# Mutations in a minibinder against a BLUF domain-containing protein

The target is a BLUF domain-containing protein from Xanthomonadaceae.

Target sequence: MPIRAAAYVSESADLDLGKIDQIVSDAAAFNLQAGVTGVLLFDGARFLQYIEGPEDGLGVALQRVYGATSHQNVIELNRGRLGRRQFPFWSMHWIRVDQMALGKVAISDWTGFARAGEDLDGRITAVDQLSVIVSPHLMA

Starting binder sequence: QNDDYRRSKEQVKEQIEIAIERLEELISIIKNNKSKGVVALTKELLIAKIESVKRLIKLYKSQ

Backbone model:
């Protein structure tokens, strides 16, 4: 069954950090049932989320994202097919970043959800940038 | 070497089509959204996506 992915950036609602934990816990429980894995970056004002899974599970997870009141002004960065999962580690996990780091990931190359080794030109992609942010959290 | 990681010509074409649809949506957000912060971010995203499309077209032609 092919894996699909979506990435988007949004403005957080007026939330505190305790509410972020709850939002992510609820998302993780839902995503587990949908076969979806993903990562969420939060910079105090914005979310950047990457999710991946089978088409039907991803579709319902996306509907949940667009319907959520925890954020507004959702902008899709990309969607499409994958050859394999990029971040299979969690049903959802959040990472605090600064505003510059989130912005840099958002404006990176999301096309095809490629990694640098998958293109001949070797350019650093959005998935590469996200991988750098995620890597320290895999050992915790 | 990189055979298993290279995108096919068909995959690159599909990615170009998806990216063009995204460009159209980003333009719509810029025209219609009242939030200056959202518009500013969306303009940066549009520029980045245009550069990505240019790279995809070059890749498509090289195959």
């Amino acid at each position: 069954m092919p894996i699909r992915a979506a990435a988007y950036v949004s403005e957080s609602a007026d939330l505190d950090l305790g509410k972020i934990d709850q939002i992510v816990s609820d998302a993780a429980a839902f995503n587990l049932q949908a076969g979806v894995t993903g990562v969420l970056l939060f910079d105090g004002a914005r979310f950047l989320q990457y999710i991946e899974g089978p088409e039907d599970g991803l579709g319902v997870a996306l509907q949940r994202v667009y319907g959520a009141t925890s954020h507004q002004n959702v902008i899709e960065l990309n969607r499409g097919r994958l050859g394999r999962r990029q971040f299979p580690f969690w049903s959802m996990h959040w990472i605090r970043v600064d505003q510059m780091a989130l912005g840099k990931v958002a404006i990176s190359d999301w096309t095809g959800f490629a990694r640098a080794g998958e293109d001949l030109d070797g350019r650093i992609t959005a998935v590469d940038q996200l991988s750098v942010i995620v890597s320290p959290h895999l050992m915790a | 070497q990189n055979d298993d990681y290279r995108r096919s010509k068909e995959q690159v074409k599909e990615q170009i089509e998806i990216a063009i649809e995204r460009l159209e949506e980003l333009i719509s957000i810029i025209k219609n959204n009242k939030s200056k912060g959202v518009v500013a971010l969306t303009k940066e995203l549009l520029i980045a996506k245009i550069e990505s499309v240019k790279r995809l077209i070059k890749l498509y032609k090289s195959q």

Every complex described here is a computed model, and every binding outcome is a prediction rather than a measurement.

## Variant 1: R22I

R22I, in the binder's first helix, is predicted to be neutral, so the starting sequence remains the working design. Isoleucine gives up the arginine's salt bridge to target E76 but lies against both E76 and N78. The pose shifts, and gains and losses elsewhere may cancel: binder I18 meets target R79, for example, while binder R7 parts from target D119.

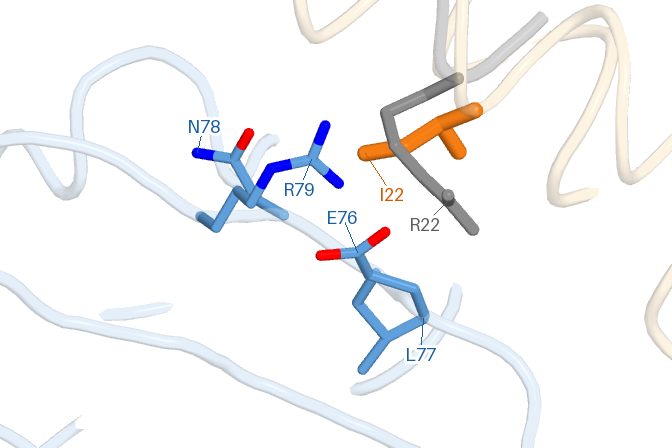
R22I beside target E76, N78 and R79, with the old side chain gray, the new one orange and target residues blue. Only one of the repeated predictions is pictured each time, with dashes for its possible hydrogen bonds; the description keeps to bonds found in a majority of the models.

## Variant 2: S52N

S52N, in the second helix, ranks lower and is dropped. Serine hydrogen-bonds to D109 in a target loop, whereas asparagine touches D109 and T111 without making that bond. The short hydroxyl probably suits the distance to the carboxylate better than the longer amide does.

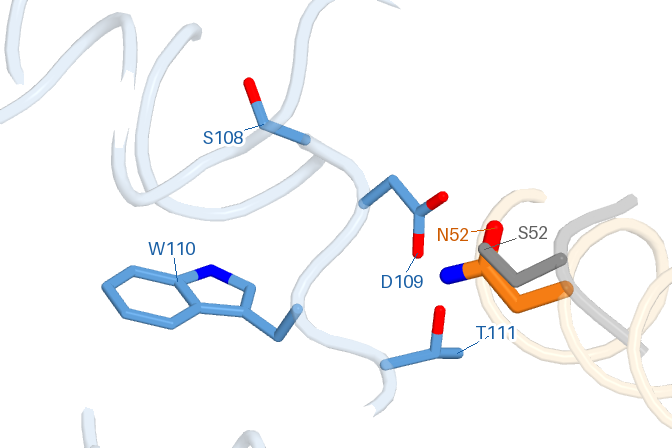
S52N with target D109, W110 and T111.

## Variant 3: N33G

The N33G variant is predicted to bind more weakly. From the loop between the binder's helices, asparagine hydrogen-bonds to target N73, while glycine makes no lasting contact. Binder Y5 also leaves target E118. The missing bond and a more flexible loop could both contribute, and N33 stays.

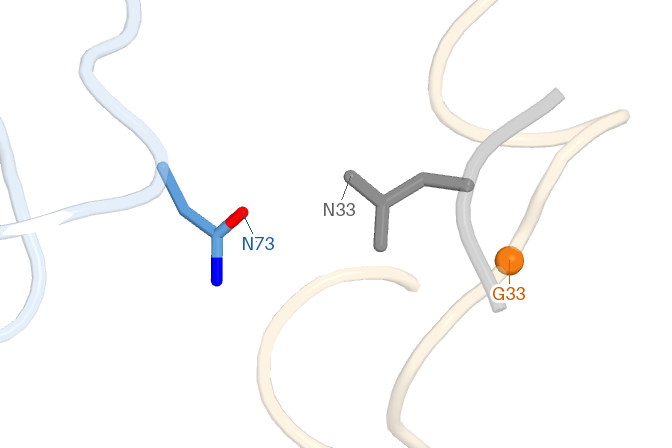
N33G next to target N73.

## Variant 4: L26Y

L26Y, in the first helix, is predicted to be beneficial and enters the working design. Leucine only grazes target I75. Tyrosine rests against it and hydrogen-bonds to the backbone of target E76, so the likely advantage is a ring that covers a nonpolar side chain, paired with a polar link to the same strand. Elsewhere, binder Q15 reaches target T111 and binder S35 bonds to target E11, though binder L45 loses touch with I75.

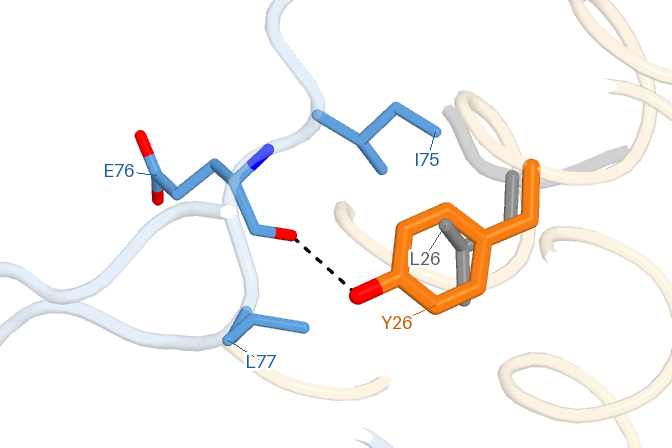
L26Y alongside target I75, E76 and L77.

## Variant 5: E14R

Reversing a first-helix charge with E14R is predicted to be harmless, and the working design is unchanged. In that design the glutamate only skims target R81, and arginine finds no stable partner. So marginal a contact may explain why the sign of the charge matters little.

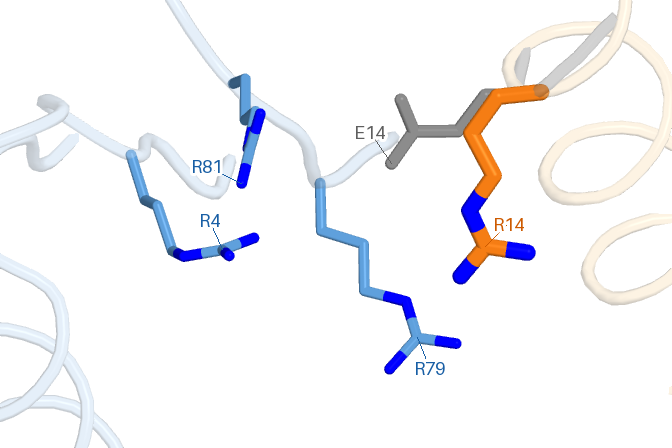
E14R near target R4, R79 and R81.

## Variant 6: T42S

T42S, in the second helix, is predicted to be deleterious and is set aside. Both residues make only glancing contact with target I75, so the direct contacts do not explain the result. Binder L45 does separate from target A106, which hints that the threonine methyl supports neighboring packing.

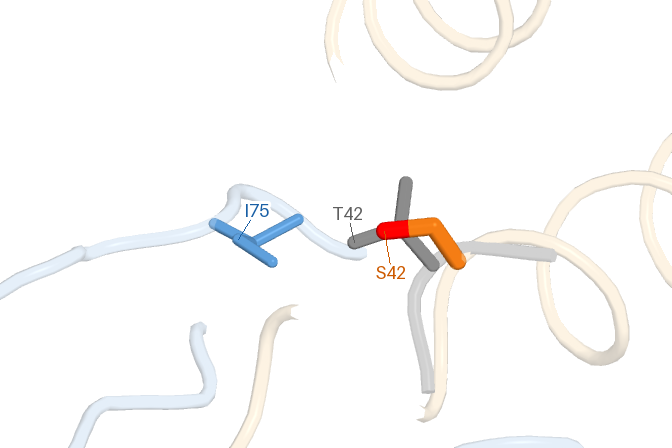
T42S beside target I75.

## Variant 7: A48V

A48V ranks level with the working design and is not adopted. Either side chain sits against I107 on a target helix. The larger valine gains no new partner, and nearby binder L45 loses target A106, so the extra bulk seems to be accommodated without improving the fit.

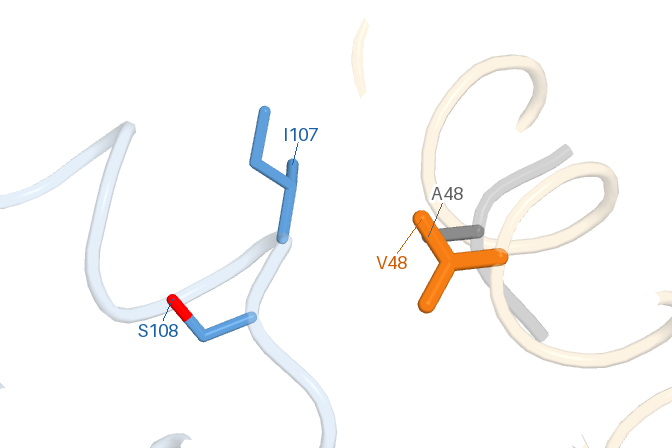
A48V with target I107 and S108.

## Variant 8: L41P

L41P is predicted to be severely harmful and is discarded. Leucine makes a hydrophobic contact with V9 on a target strand, but the proline variant cannot be placed reliably on the target. Proline lacks the backbone NH needed for helical hydrogen bonding and probably distorts the second helix.

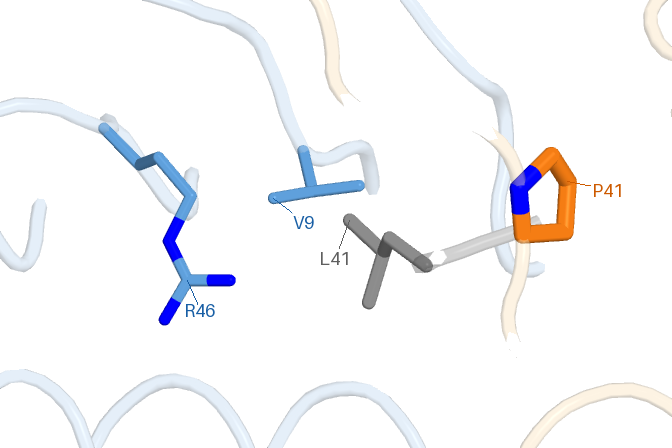
L41P, laid onto the earlier design's pose, near target V9 and R46.

## Variant 9: K49S

Shortening a second-helix side chain with K49S is predicted to be neutral, and lysine is retained. Its hydrogen bond to the backbone of target L77 disappears, and serine makes no steady contact of its own. Binder R22 may compensate, since it now bonds to that backbone and to target N78.

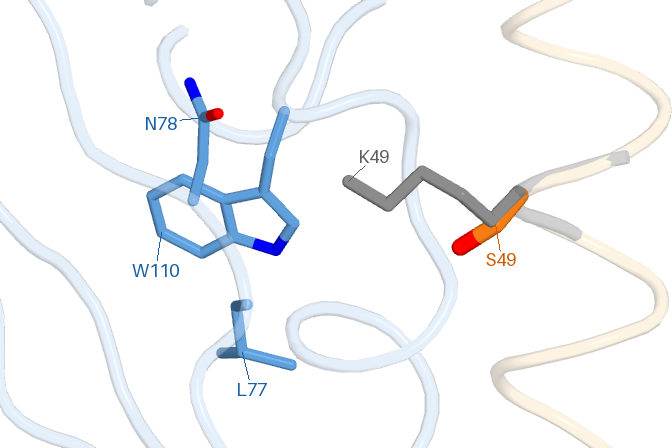
K49S near target L77, N78 and W110.

## Variant 10: L41Y

L41Y ranks about the same as the working design, which keeps leucine. Tyrosine preserves the contact with target V9 and extends to target R46, while hydrogen bonds rearrange elsewhere. Together with L41P, this suggests that the position needs an intact helix and some nonpolar surface, with latitude in size.

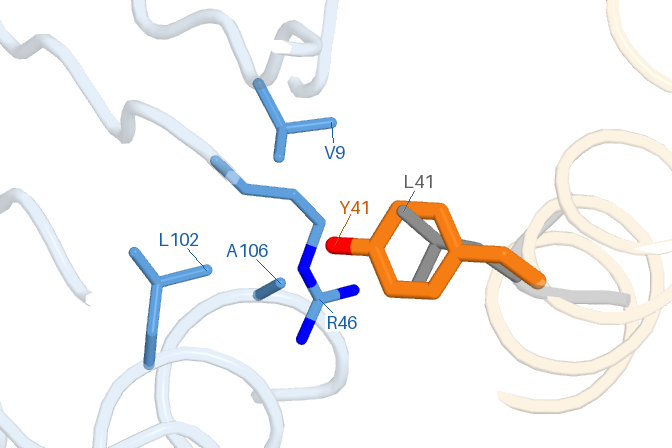
L41Y among target V9, R46, L102 and A106.

## Variant 11: R22I

R22I, now made with Y26 present, is predicted to bind more tightly and is carried forward. It again exchanges the salt bridge to target E76 for packing against E76 and N78. Binder L45 regains target I75, although the Q15 and S35 contacts that came with Y26 lapse, and binder E25 sits near the like charge of E76.

The mutation was neutral beside L26, so its value depends on the background. Perhaps Y26 steadies the helix on the target strand enough for the isoleucine's packing to pay off.

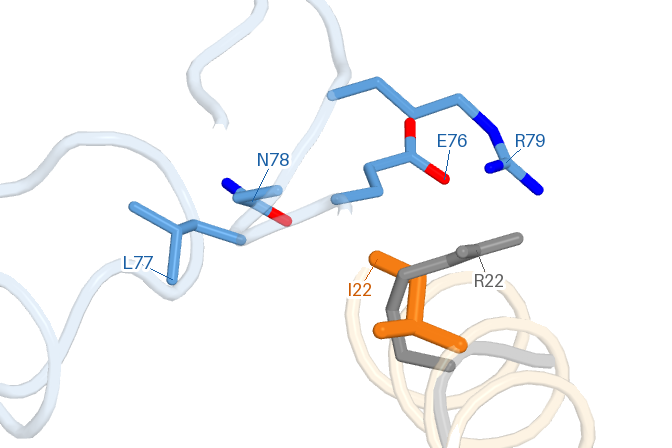
R22I with target E76, L77, N78 and R79.

## Variant 12: V38E

V38E, early in the second helix, is predicted to be harmless but is not kept. Valine touches target E11 and N73, while glutamate lies against N73 and I75. The site is presumably open enough for the carboxylate to stay in water.

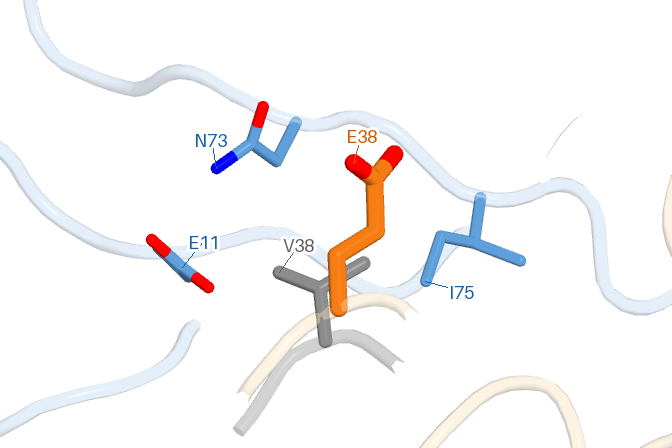
V38E near target E11, N73 and I75.

## Variant 13: I22Y

I22Y leaves the ranking essentially unchanged, so isoleucine stays. Tyrosine spreads over target E76, L77 and N78 and adds hydrogen bonds to E76 and the R79 backbone. However, target R79 loses its packing with binder I18 and its salt bridge to binder E21. The ring appears to gain contacts at its neighbors' expense.

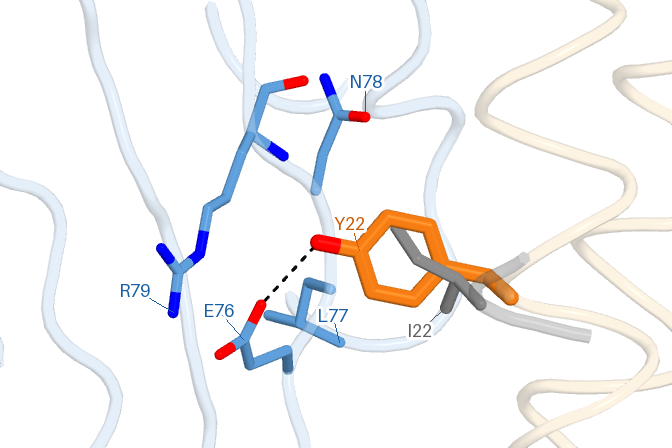
I22Y along target E76 through R79.

## Variant 14: I22W

I22W ranks far lower and is rejected. Isoleucine fits against target E76 and N78, but tryptophan yields no trustworthy complex whose contacts could be compared. Since tyrosine is tolerated while already displacing neighboring contacts, the broader indole may exceed the available room.

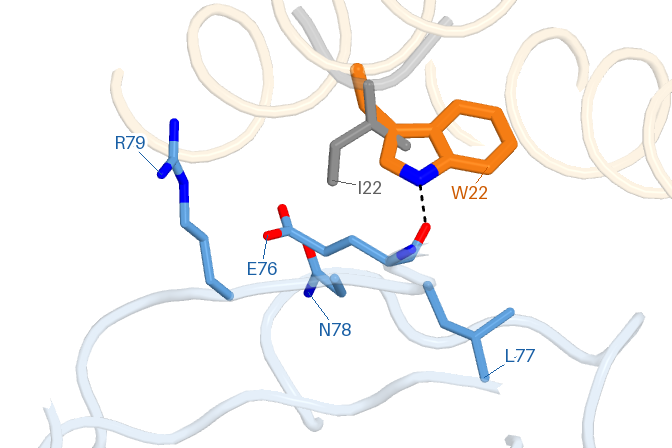
I22W with target E76, N78 and R79.

## Variant 15: E44Y

In the second helix, E44Y is predicted to be neutral and goes no further. Glutamate and tyrosine alike merely brush target I107. The position seems too peripheral for an aromatic ring to bury useful surface.

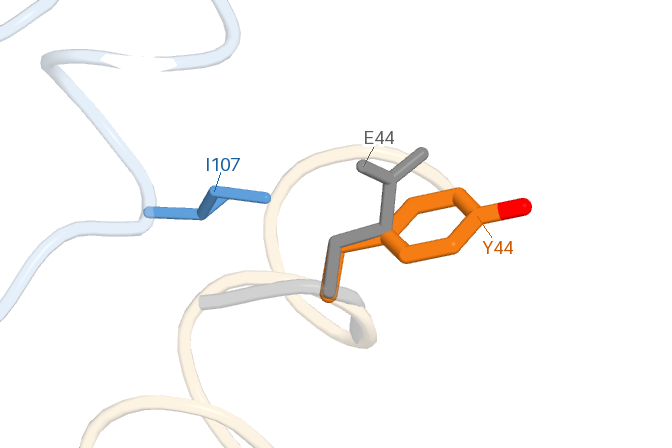
E44Y beside target I107.

## Variant 16: E25H

E25H, in the first helix, is predicted to be strongly deleterious, and glutamate remains. Although close to the negative charge of target E76, glutamate forms a salt bridge with target R79, whereas histidine holds no steady contact. Binder L45 also loses target I75, which binder V38 picks up. The attraction to R79 plausibly outweighs any repulsion from E76.

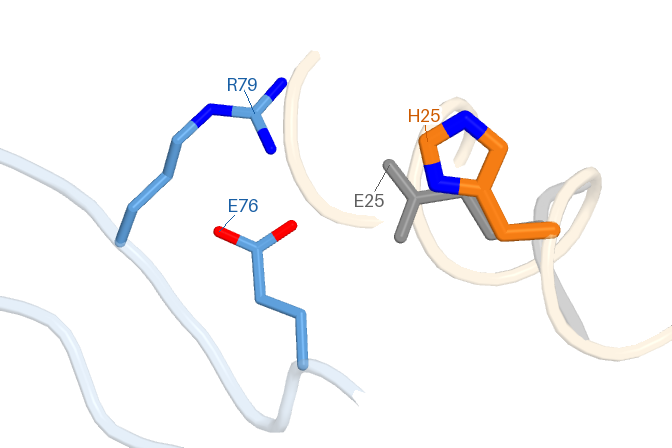
E25H near target E76 and R79.

## Variant 17: D4F

D4F, in the binder's N-terminal loop, ranks on a par with the working design and is left out. Aspartate has no consistent partner, while phenylalanine leans on target G117. A contact between two loops may be too mobile to add much.

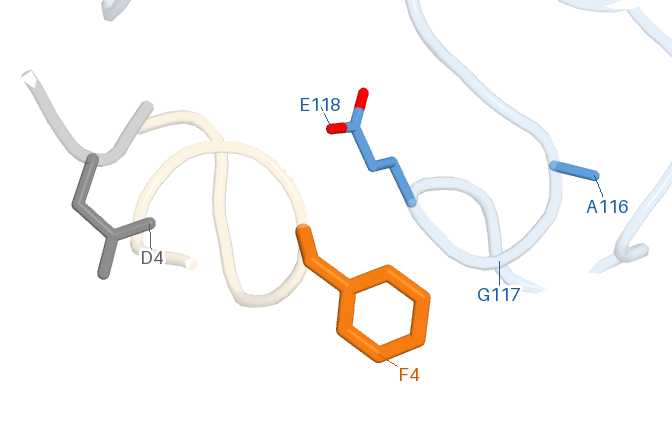
D4F near target A116, G117 and E118, with the old binder laid onto the new pose.

## Variant 18: E21Q

E21Q is predicted to be harmless, and the working design stands. The first-helix salt bridge to target R79 becomes a hydrogen bond to the same residue. A neutral acceptor seems sufficient here, possibly because binder E25 still supplies a negative charge nearby.

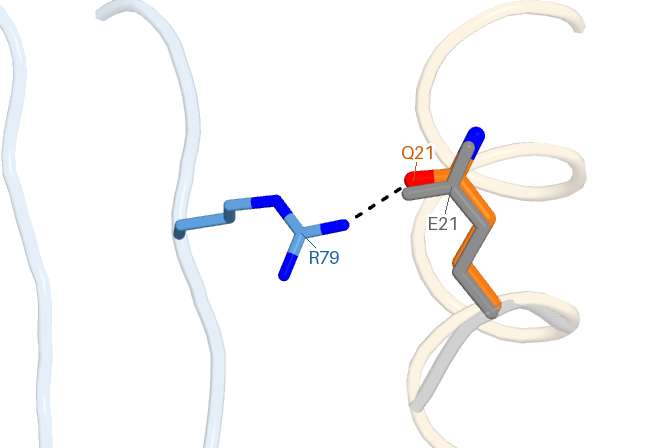
E21Q next to target R79.

## The resulting design

The best design overall is R22I/L26Y, which ranks far higher than the start and has a confidently modelled interface.

Final binder sequence: QNDDYRRSKEQVKEQIEIAIEILEEYISIIKNNKSKGVVALTKELLIAKIESVKRLIKLYKSQ

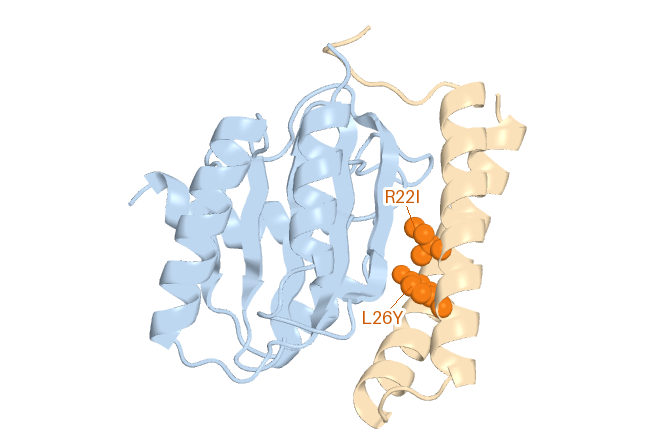
The whole R22I/L26Y complex, with the target pale blue, the binder pale orange and the side chains that differ from the start as orange spheres.

## What this target wants from a binder

The predictions favor a first helix fitted closely to the target strand from I75 to R79. On the binder, that means tyrosine at 26 to cover target I75 and bond to the E76 backbone, isoleucine or tyrosine at 22 alongside it, and glutamate at 25 to pair with target R79. Position 21 can carry either an acid or an amide.

On the second helix, binder L41, L45 and A48 cover a hydrophobic surface formed by target V9, I75, L77, A106 and I107, although L45 itself is untested. The models prefer threonine at binder position 42, serine at 52 facing target D109, and asparagine at loop position 33 over glycine.

The changes most disfavored are proline at 41, tryptophan at 22 and histidine in place of the acid at 25. Extra bulk at 4, 41, 44 or 48 is tolerated but brings no predicted gain in binding, even where it adds a contact.